Q: An exposed phenylalanine, near two glutamates on a helix, marks this site on a single-stranded DNA-binding protein from the Cyanobacteriota/Melainabacteria group.

The target is: MANLNKIILVGNLTADPEMRFTVDGSAVTKYRLAVQRPPKSDGGESGVDFIPIVTFGRLAEISGEYLKKGKTVLVEGRIQVRSYTTTEGQSKWATEVIANVMRMLDKKGMEETPSGSEKATEAAGAGSAVDLDSEDALYDDIPF

The starting nanobody, numbered sequentially along its chain, is: EVQLVESGGGLVQAGGSLRLSCVASGIDLSKSYNAWYRQPPGNERDWVATIHRDKEWYADSVKGRFTVSRDNAKNTLYLQMNSLEPEDTATYYCWDDKAKIWGQGTLVTVSS

A model of the two together, with the target as the first chain:
Amino acid sequence: MANLNKIILVGNLTADPEMRFTVDGSAVTKYRLAVQRPPKSDGGESGVDFIPIVTFGRLAEISGEYLKKGKTVLVEGRIQVRSYTTTEGQSKWATEVIANVMRMLDKKGMEETPSGSEKATEAAGAGSAVDLDSEDALYDDIPF
Amino acid sequence: EVQLVESGGGLVQAGGSLRLSCVASGIDLSKSYNAWYRQPPGNERDWVATIHRDKEWYADSVKGRFTVSRDNAKNTLYLQMNSLEPEDTATYYCWDDKAKIWGQGTLVTVSS
């Protein structure tokens, strides 16, 4: 059976990321991206989607260390939908993006190219290496 | 041989303070993420605090009370624990992420 779960987002962090560490010493980093919707056809203000991002391992270390409120990033990953039960016994759903790629897109001074090179894919000091996303089993044990 | 050795644990009254030390040998702490974990009696090990370069991260339960620091010249990781509560009673472990090693732990007991 063929399966595909892929999402690609560009947006701005709404706040500094939260980073926590698992009992095995691995990092988990969470943040939200603000992603604007297109303008409405009637001229009203466009809405914004606030998309929760979770990342693990080395990418989580990089994300938690270098990302700040307002940074523009490109994120690739998969959508994960989790269910939980409230104290009233109701089933609720939480949707998150499990990211395995992050690229900072802010262009200020990173490359310092002498002419019109428009490569906006600088990762500040750490690169955009894909970390293992095998840490999903440990995610449920972290109190966020 | 790579080794982490914790010290500074003991019995302290609630509201008191302790400073834990973790001396590293065979590895340079300044090149890695270093962390404190704790294991309360009968419970699983919990993350407490992490330091890397000049950045620090804390579990919510210890924010404002605990401070992690590192002296690179002495190759030593510290945990300053203030306003201790009985819930802070645990064995405290030092962790180095590059070598993937734990220390032996130092017991902290906070009496009410």

How do they meet?

A: All structures and binding effects here are computed, not measured. The binder's Tyr33, Trp47 and Thr50 surround target Phe21, while its CDR2 loop meets target Glu65 on the helix.

Q: How is binding affected by the first step, Arg53Lys + Lys55Leu in CDR2?

A: Very negatively, the prediction says. Arg53 forms a salt bridge with target Glu65 and a hydrogen bond with Tyr66, while the binder's Lys55 bonds to the Glu65 backbone. The variant has no reliable placement, so blaming lost polar contacts is only an inference.

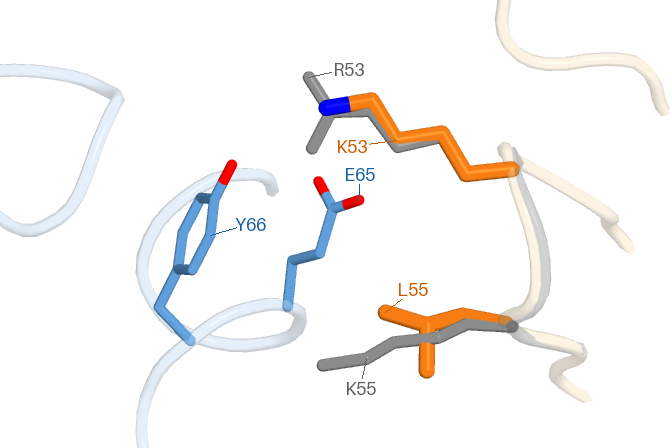
Arg53Lys + Lys55Leu overlaid on the earlier pose near target Glu65 and Tyr66, with old side chains gray, new ones orange and target residues blue. Only one of the repeated predictions is pictured each time, with dashes for its possible hydrogen bonds; the description keeps to bonds found in a majority of the models.

Q: If the binder carried Tyr33Trp + Arg53Phe + Asp97Asn, would binding get stronger?

A: No, predicted binding stays about the same, so the start remains the baseline. Trp33 in CDR1 still covers target Phe21, but positions 33 and 53 give up their bonds to target Glu65. In CDR3, Asn97 replaces a like-charge encounter with target Glu61 with a hydrogen bond, perhaps compensating.

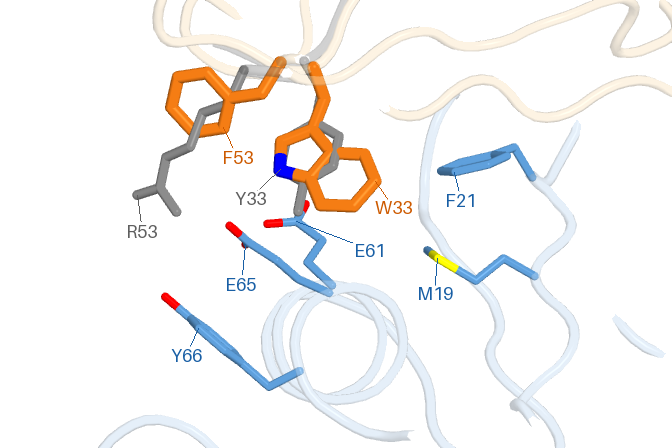
Tyr33Trp + Arg53Phe beside target Phe21, Glu61 and Glu65.

Q: Which way does binding move with Tyr33Glu + Lys55Phe?

A: Sharply downward in the model, with no dependable pose. Tyr33 normally rests against target Phe21 and Glu61 and bonds to Glu65, so a glutamate there may be repelled. Phe55 also lacks lysine's hydrogen-bonding tip.

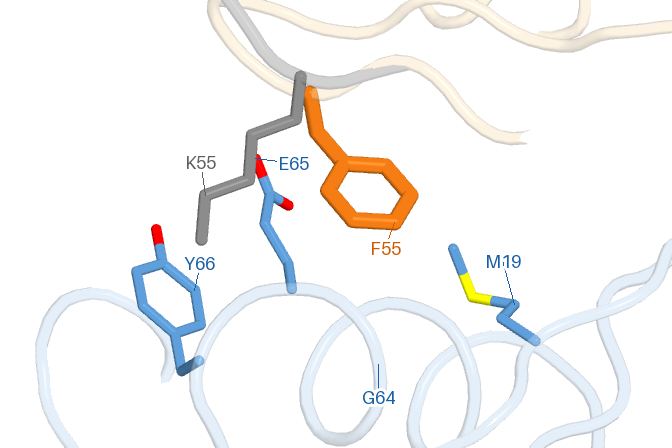
Lys55Phe overlaid on the earlier pose near target Gly64 and Glu65.

Q: What is the expected effect of Tyr33Leu + Arg53His?

A: It is expected to diminish binding greatly. Both original side chains bond to target Glu65, and shorter replacements may fail to reach it, though the new contacts are uncertain.

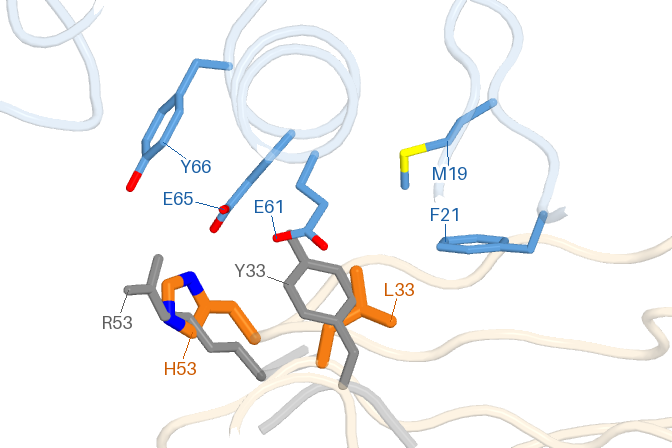
Tyr33Leu + Arg53His near target Phe21, Glu65 and Tyr66.

Q: How does Lys55Arg + Asp97Arg affect binding?

A: Positively, by prediction, and this becomes the baseline. In a shifted pose, Arg55 bonds to the backbone of target Gly64, Glu65 and Leu67, where lysine reached only Glu65. Arg97 forms a salt bridge with target Glu61, lies against Phe21 and bonds to the Gly25 backbone. Arginine's broad hydrogen-bonding head and the reversal of a repulsive charge may both help.

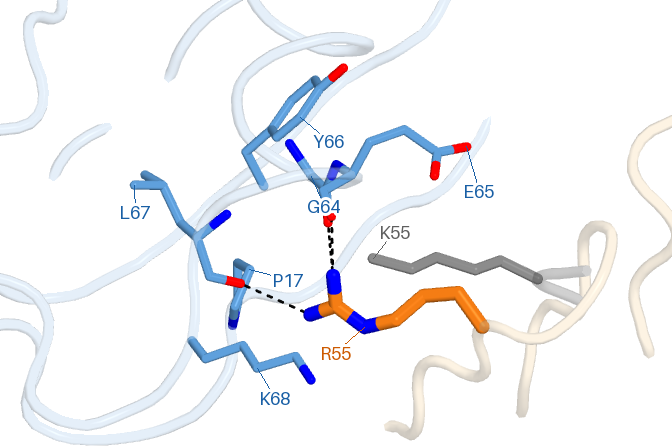
Lys55Arg beside target Gly64, Glu65, Leu67 and Lys68.

Q: Would Tyr33Arg + Arg55Tyr + Trp95Phe strengthen binding?

A: No, modelled binding weakens greatly, and the binder sits differently. Arg33 pairs with target Glu61, but Tyr55 merely leans on target Glu65, and Phe95 in CDR3 loses tryptophan's contact with target Phe21. The new salt bridge apparently cannot offset the losses, which include Arg55's backbone bonds.

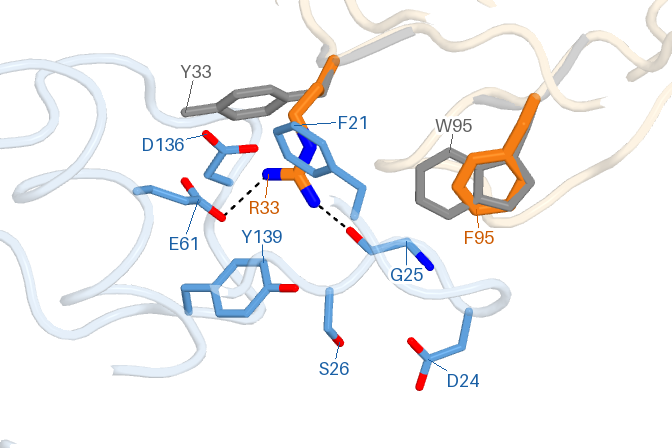
Tyr33Arg + Trp95Phe near target Phe21, Gly25 and Glu61, with the old binder overlaid on the new pose.

Q: In which direction does Asp54His + Trp57Tyr take binding?

A: Downward, as computed. Neither residue at CDR2 position 54 holds a steady contact. As the pose shifts, Tyr57 lies on target Met19 and Phe21, without tryptophan's bond to the Gly64 backbone, which may loosen the hold on the helix.

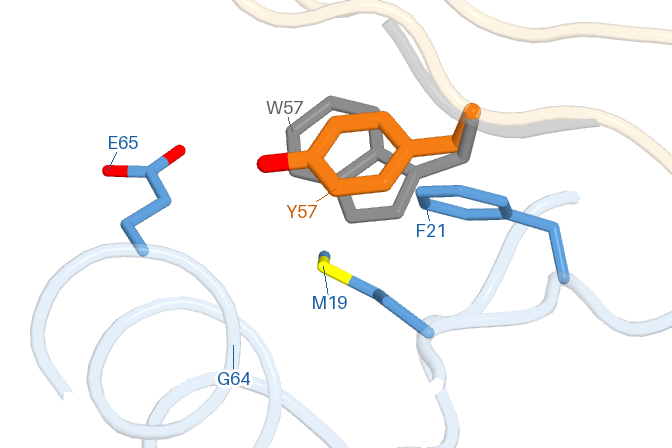
Trp57Tyr near target Met19, Phe21 and Gly64, with the old binder overlaid on the new pose.

Q: What should I expect from Ala59Val + Arg97Tyr?

A: Much weaker predicted binding. Position 59 in CDR2 only grazes the target either way. Tyr97 touches target Phe21, Val23 and Gly25 but forfeits the Glu61 salt bridge and the Gly25 hydrogen bond, suggesting that packing is a poor substitute.

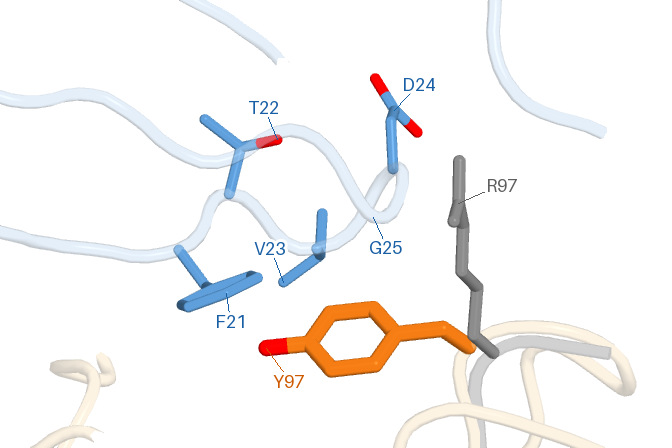
Arg97Tyr near target Phe21, Val23 and Gly25, with the old binder overlaid on the new pose.

Q: How is binding affected by Arg55Tyr + Trp57Tyr + Arg97His?

A: Very negatively in the prediction, which finds no convincing pose. Removing both arginines plausibly costs the bonds to the target's helix end and the pairing with its Glu61.

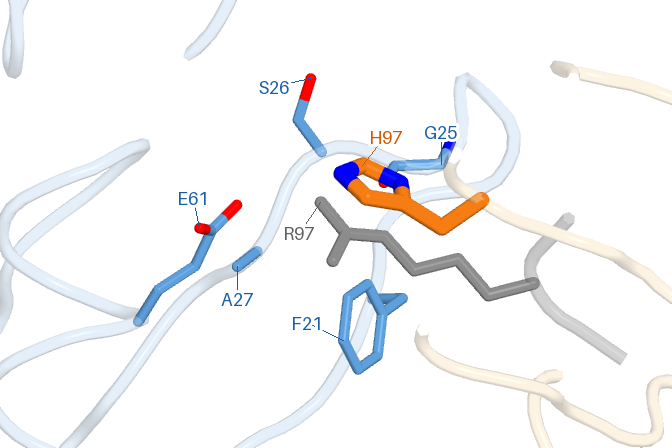
Arg97His near target Phe21, Gly25 and Glu61.

Q: With Tyr33Trp + Thr50Leu, would binding get stronger?

A: No, it is predicted to weaken. Both new side chains press against target Met19 and Phe21, but Tyr33's bond to target Glu65 goes, as does Thr50's to the target Met19 backbone. The added bulk seems not to repay those bonds.

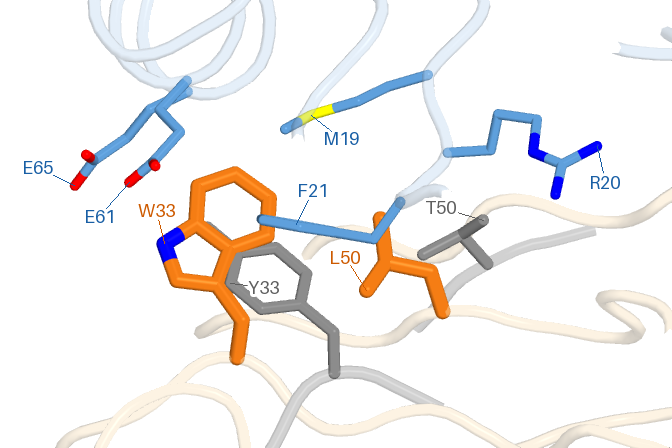
Tyr33Trp + Thr50Leu beside target Met19, Phe21 and Glu65.

Q: Which way does His52Met + Arg53Lys + Trp57Tyr move binding?

A: Upward in the model, giving a new baseline. Met52 trades histidine's bond to target Glu65 for packing across Met19, Glu61 and Glu65, which may suit its flexible, nonpolar chain. Lys53 brushes target Glu65, whereas Arg53 has no steady contact by this stage. Tyr57 keeps the bond to target Gly64 this time, so its effect probably depends on its neighbors.

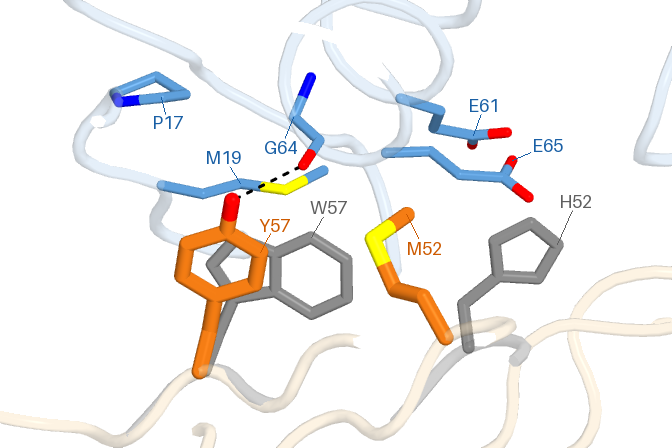
His52Met + Trp57Tyr near target Met19, Glu61 and Gly64, with the old binder overlaid on the new pose.

Q: What is the expected effect of Tyr33Met + Thr50Tyr + Asp54Glu?

A: A large predicted loss, with no trustworthy pose. Met33 cannot reproduce tyrosine's bond to target Glu65, and Tyr50 may crowd target Phe21, where threonine fits. Position 54, previously without a steady contact, stays acidic.

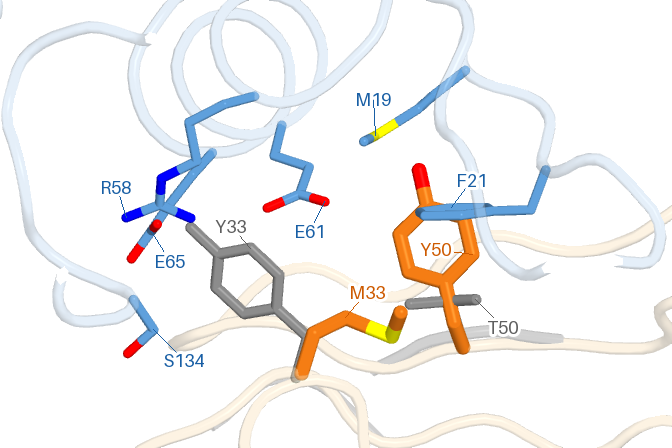
Tyr33Met + Thr50Tyr overlaid on the earlier pose near target Phe21, Glu61 and Glu65.

Q: How does Lys31Tyr + Ser32Gln + Thr50Ile affect binding?

A: Very negatively, as modelled. The two CDR1 positions have no lasting contacts in the baseline, while Thr50 touches target Phe21. With the variant's placement uncertain, the contacts don't explain the loss.

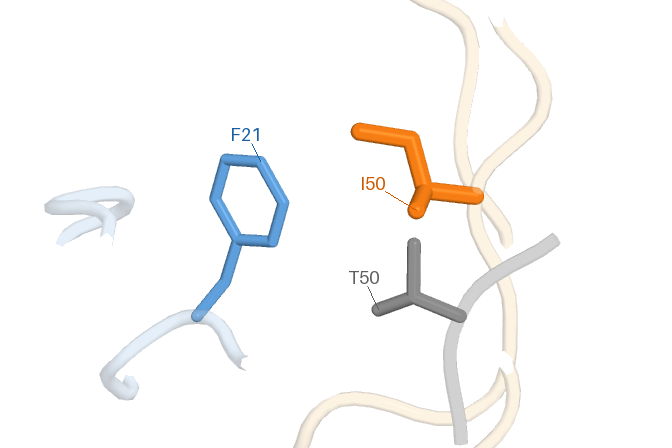
Thr50Ile beside target Phe21.

Q: Would Lys31Leu + Tyr33Glu + Arg97Ser make binding stronger?

A: No, it is predicted to weaken severely, and no clear pose emerges. Tyr33 and Arg97 engage target Glu65 and Glu61, so removing both while adding negative charge probably turns attraction into repulsion.

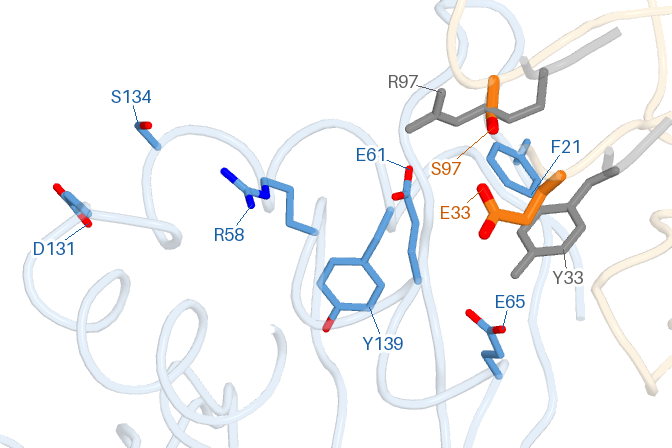
Tyr33Glu + Arg97Ser near target Phe21, Glu61 and Glu65.

Q: For Lys53Tyr + Asp54His, which way does binding go?

A: Upward, by prediction, and both changes join the baseline. These positions had little contact, but in a shifted pose both nestle against target Glu65 and bond to it through their own backbones. Removing aspartate's charge may let the loop approach.

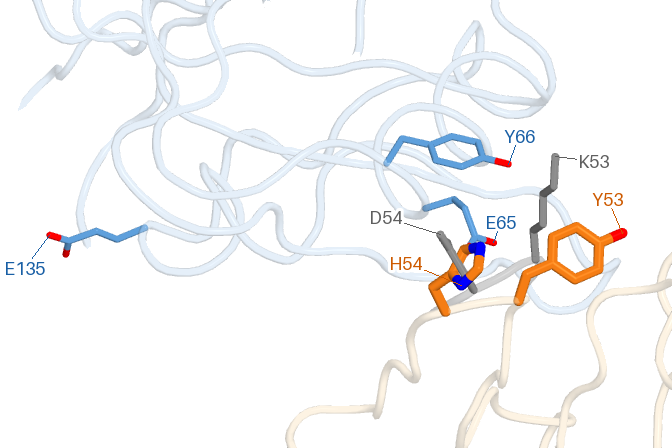
Lys53Tyr + Asp54His beside target Glu65 and Tyr66.

Q: What should I expect from His54Asp + Arg55Lys + Tyr57Trp?

A: Binding is expected to diminish greatly. Positions 53 and 54 lose their backbone bonds to target Glu65, consistent with repulsion of Asp54. Lys55 bonds to target Gly64 and Glu65 but misses Leu67. Trp57 lies along target Pro17, Glu18, Met19 and Phe21, without the Gly64 bond.

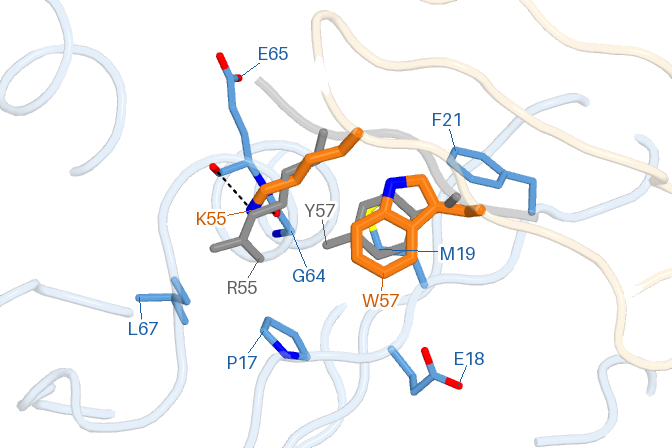
Arg55Lys + Tyr57Trp near target Met19, Gly64 and Leu67.

Q: Which design is best overall?

A: The one carrying His52Met + Arg53Tyr + Asp54His + Lys55Arg + Trp57Tyr + Asp97Arg. It is predicted to bind far better than the start, with a confidently modelled interface.

Its sequence is: EVQLVESGGGLVQAGGSLRLSCVASGIDLSKSYNAWYRQPPGNERDWVATIMYHREYYADSVKGRFTVSRDNAKNTLYLQMNSLEPEDTATYYCWDRKAKIWGQGTLVTVSS

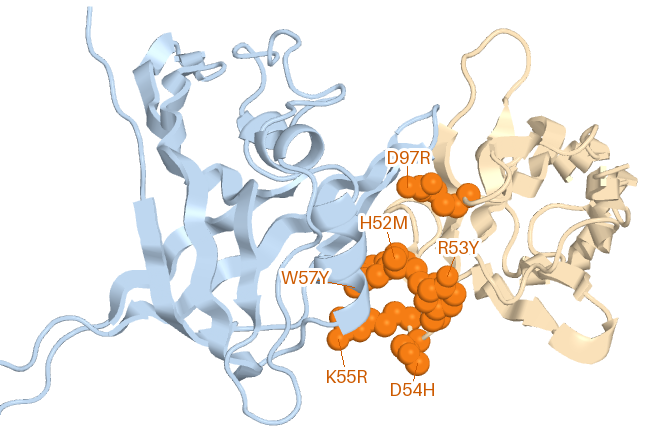
The whole final complex, with the target pale blue, the binder pale orange and side chains that differ from the start as orange spheres.

Q: What does this target want from a binder?

A: The predictions favor complementing its acidic helix: binder Arg97 pairs with target Glu61, while Tyr33 and the backbone of Tyr53 and His54 bond to target Glu65. Binder Arg55 and Tyr57 supply hydrogen bonds to the backbone around the helix end. For packing, they favor flexible Met52 against target Met19, and small Thr50 with framework Trp47 against target Phe21. Framework Tyr37 bonds to the target's strand backbone, and Asp60 pairs with target Arg20.

They disfavor acidic side chains facing the helix, nonaromatic residues at binder position 33, extra bulk at 50, and giving up Arg55 or Arg97. Because every step combines changes, each of these single-position preferences remains an inference.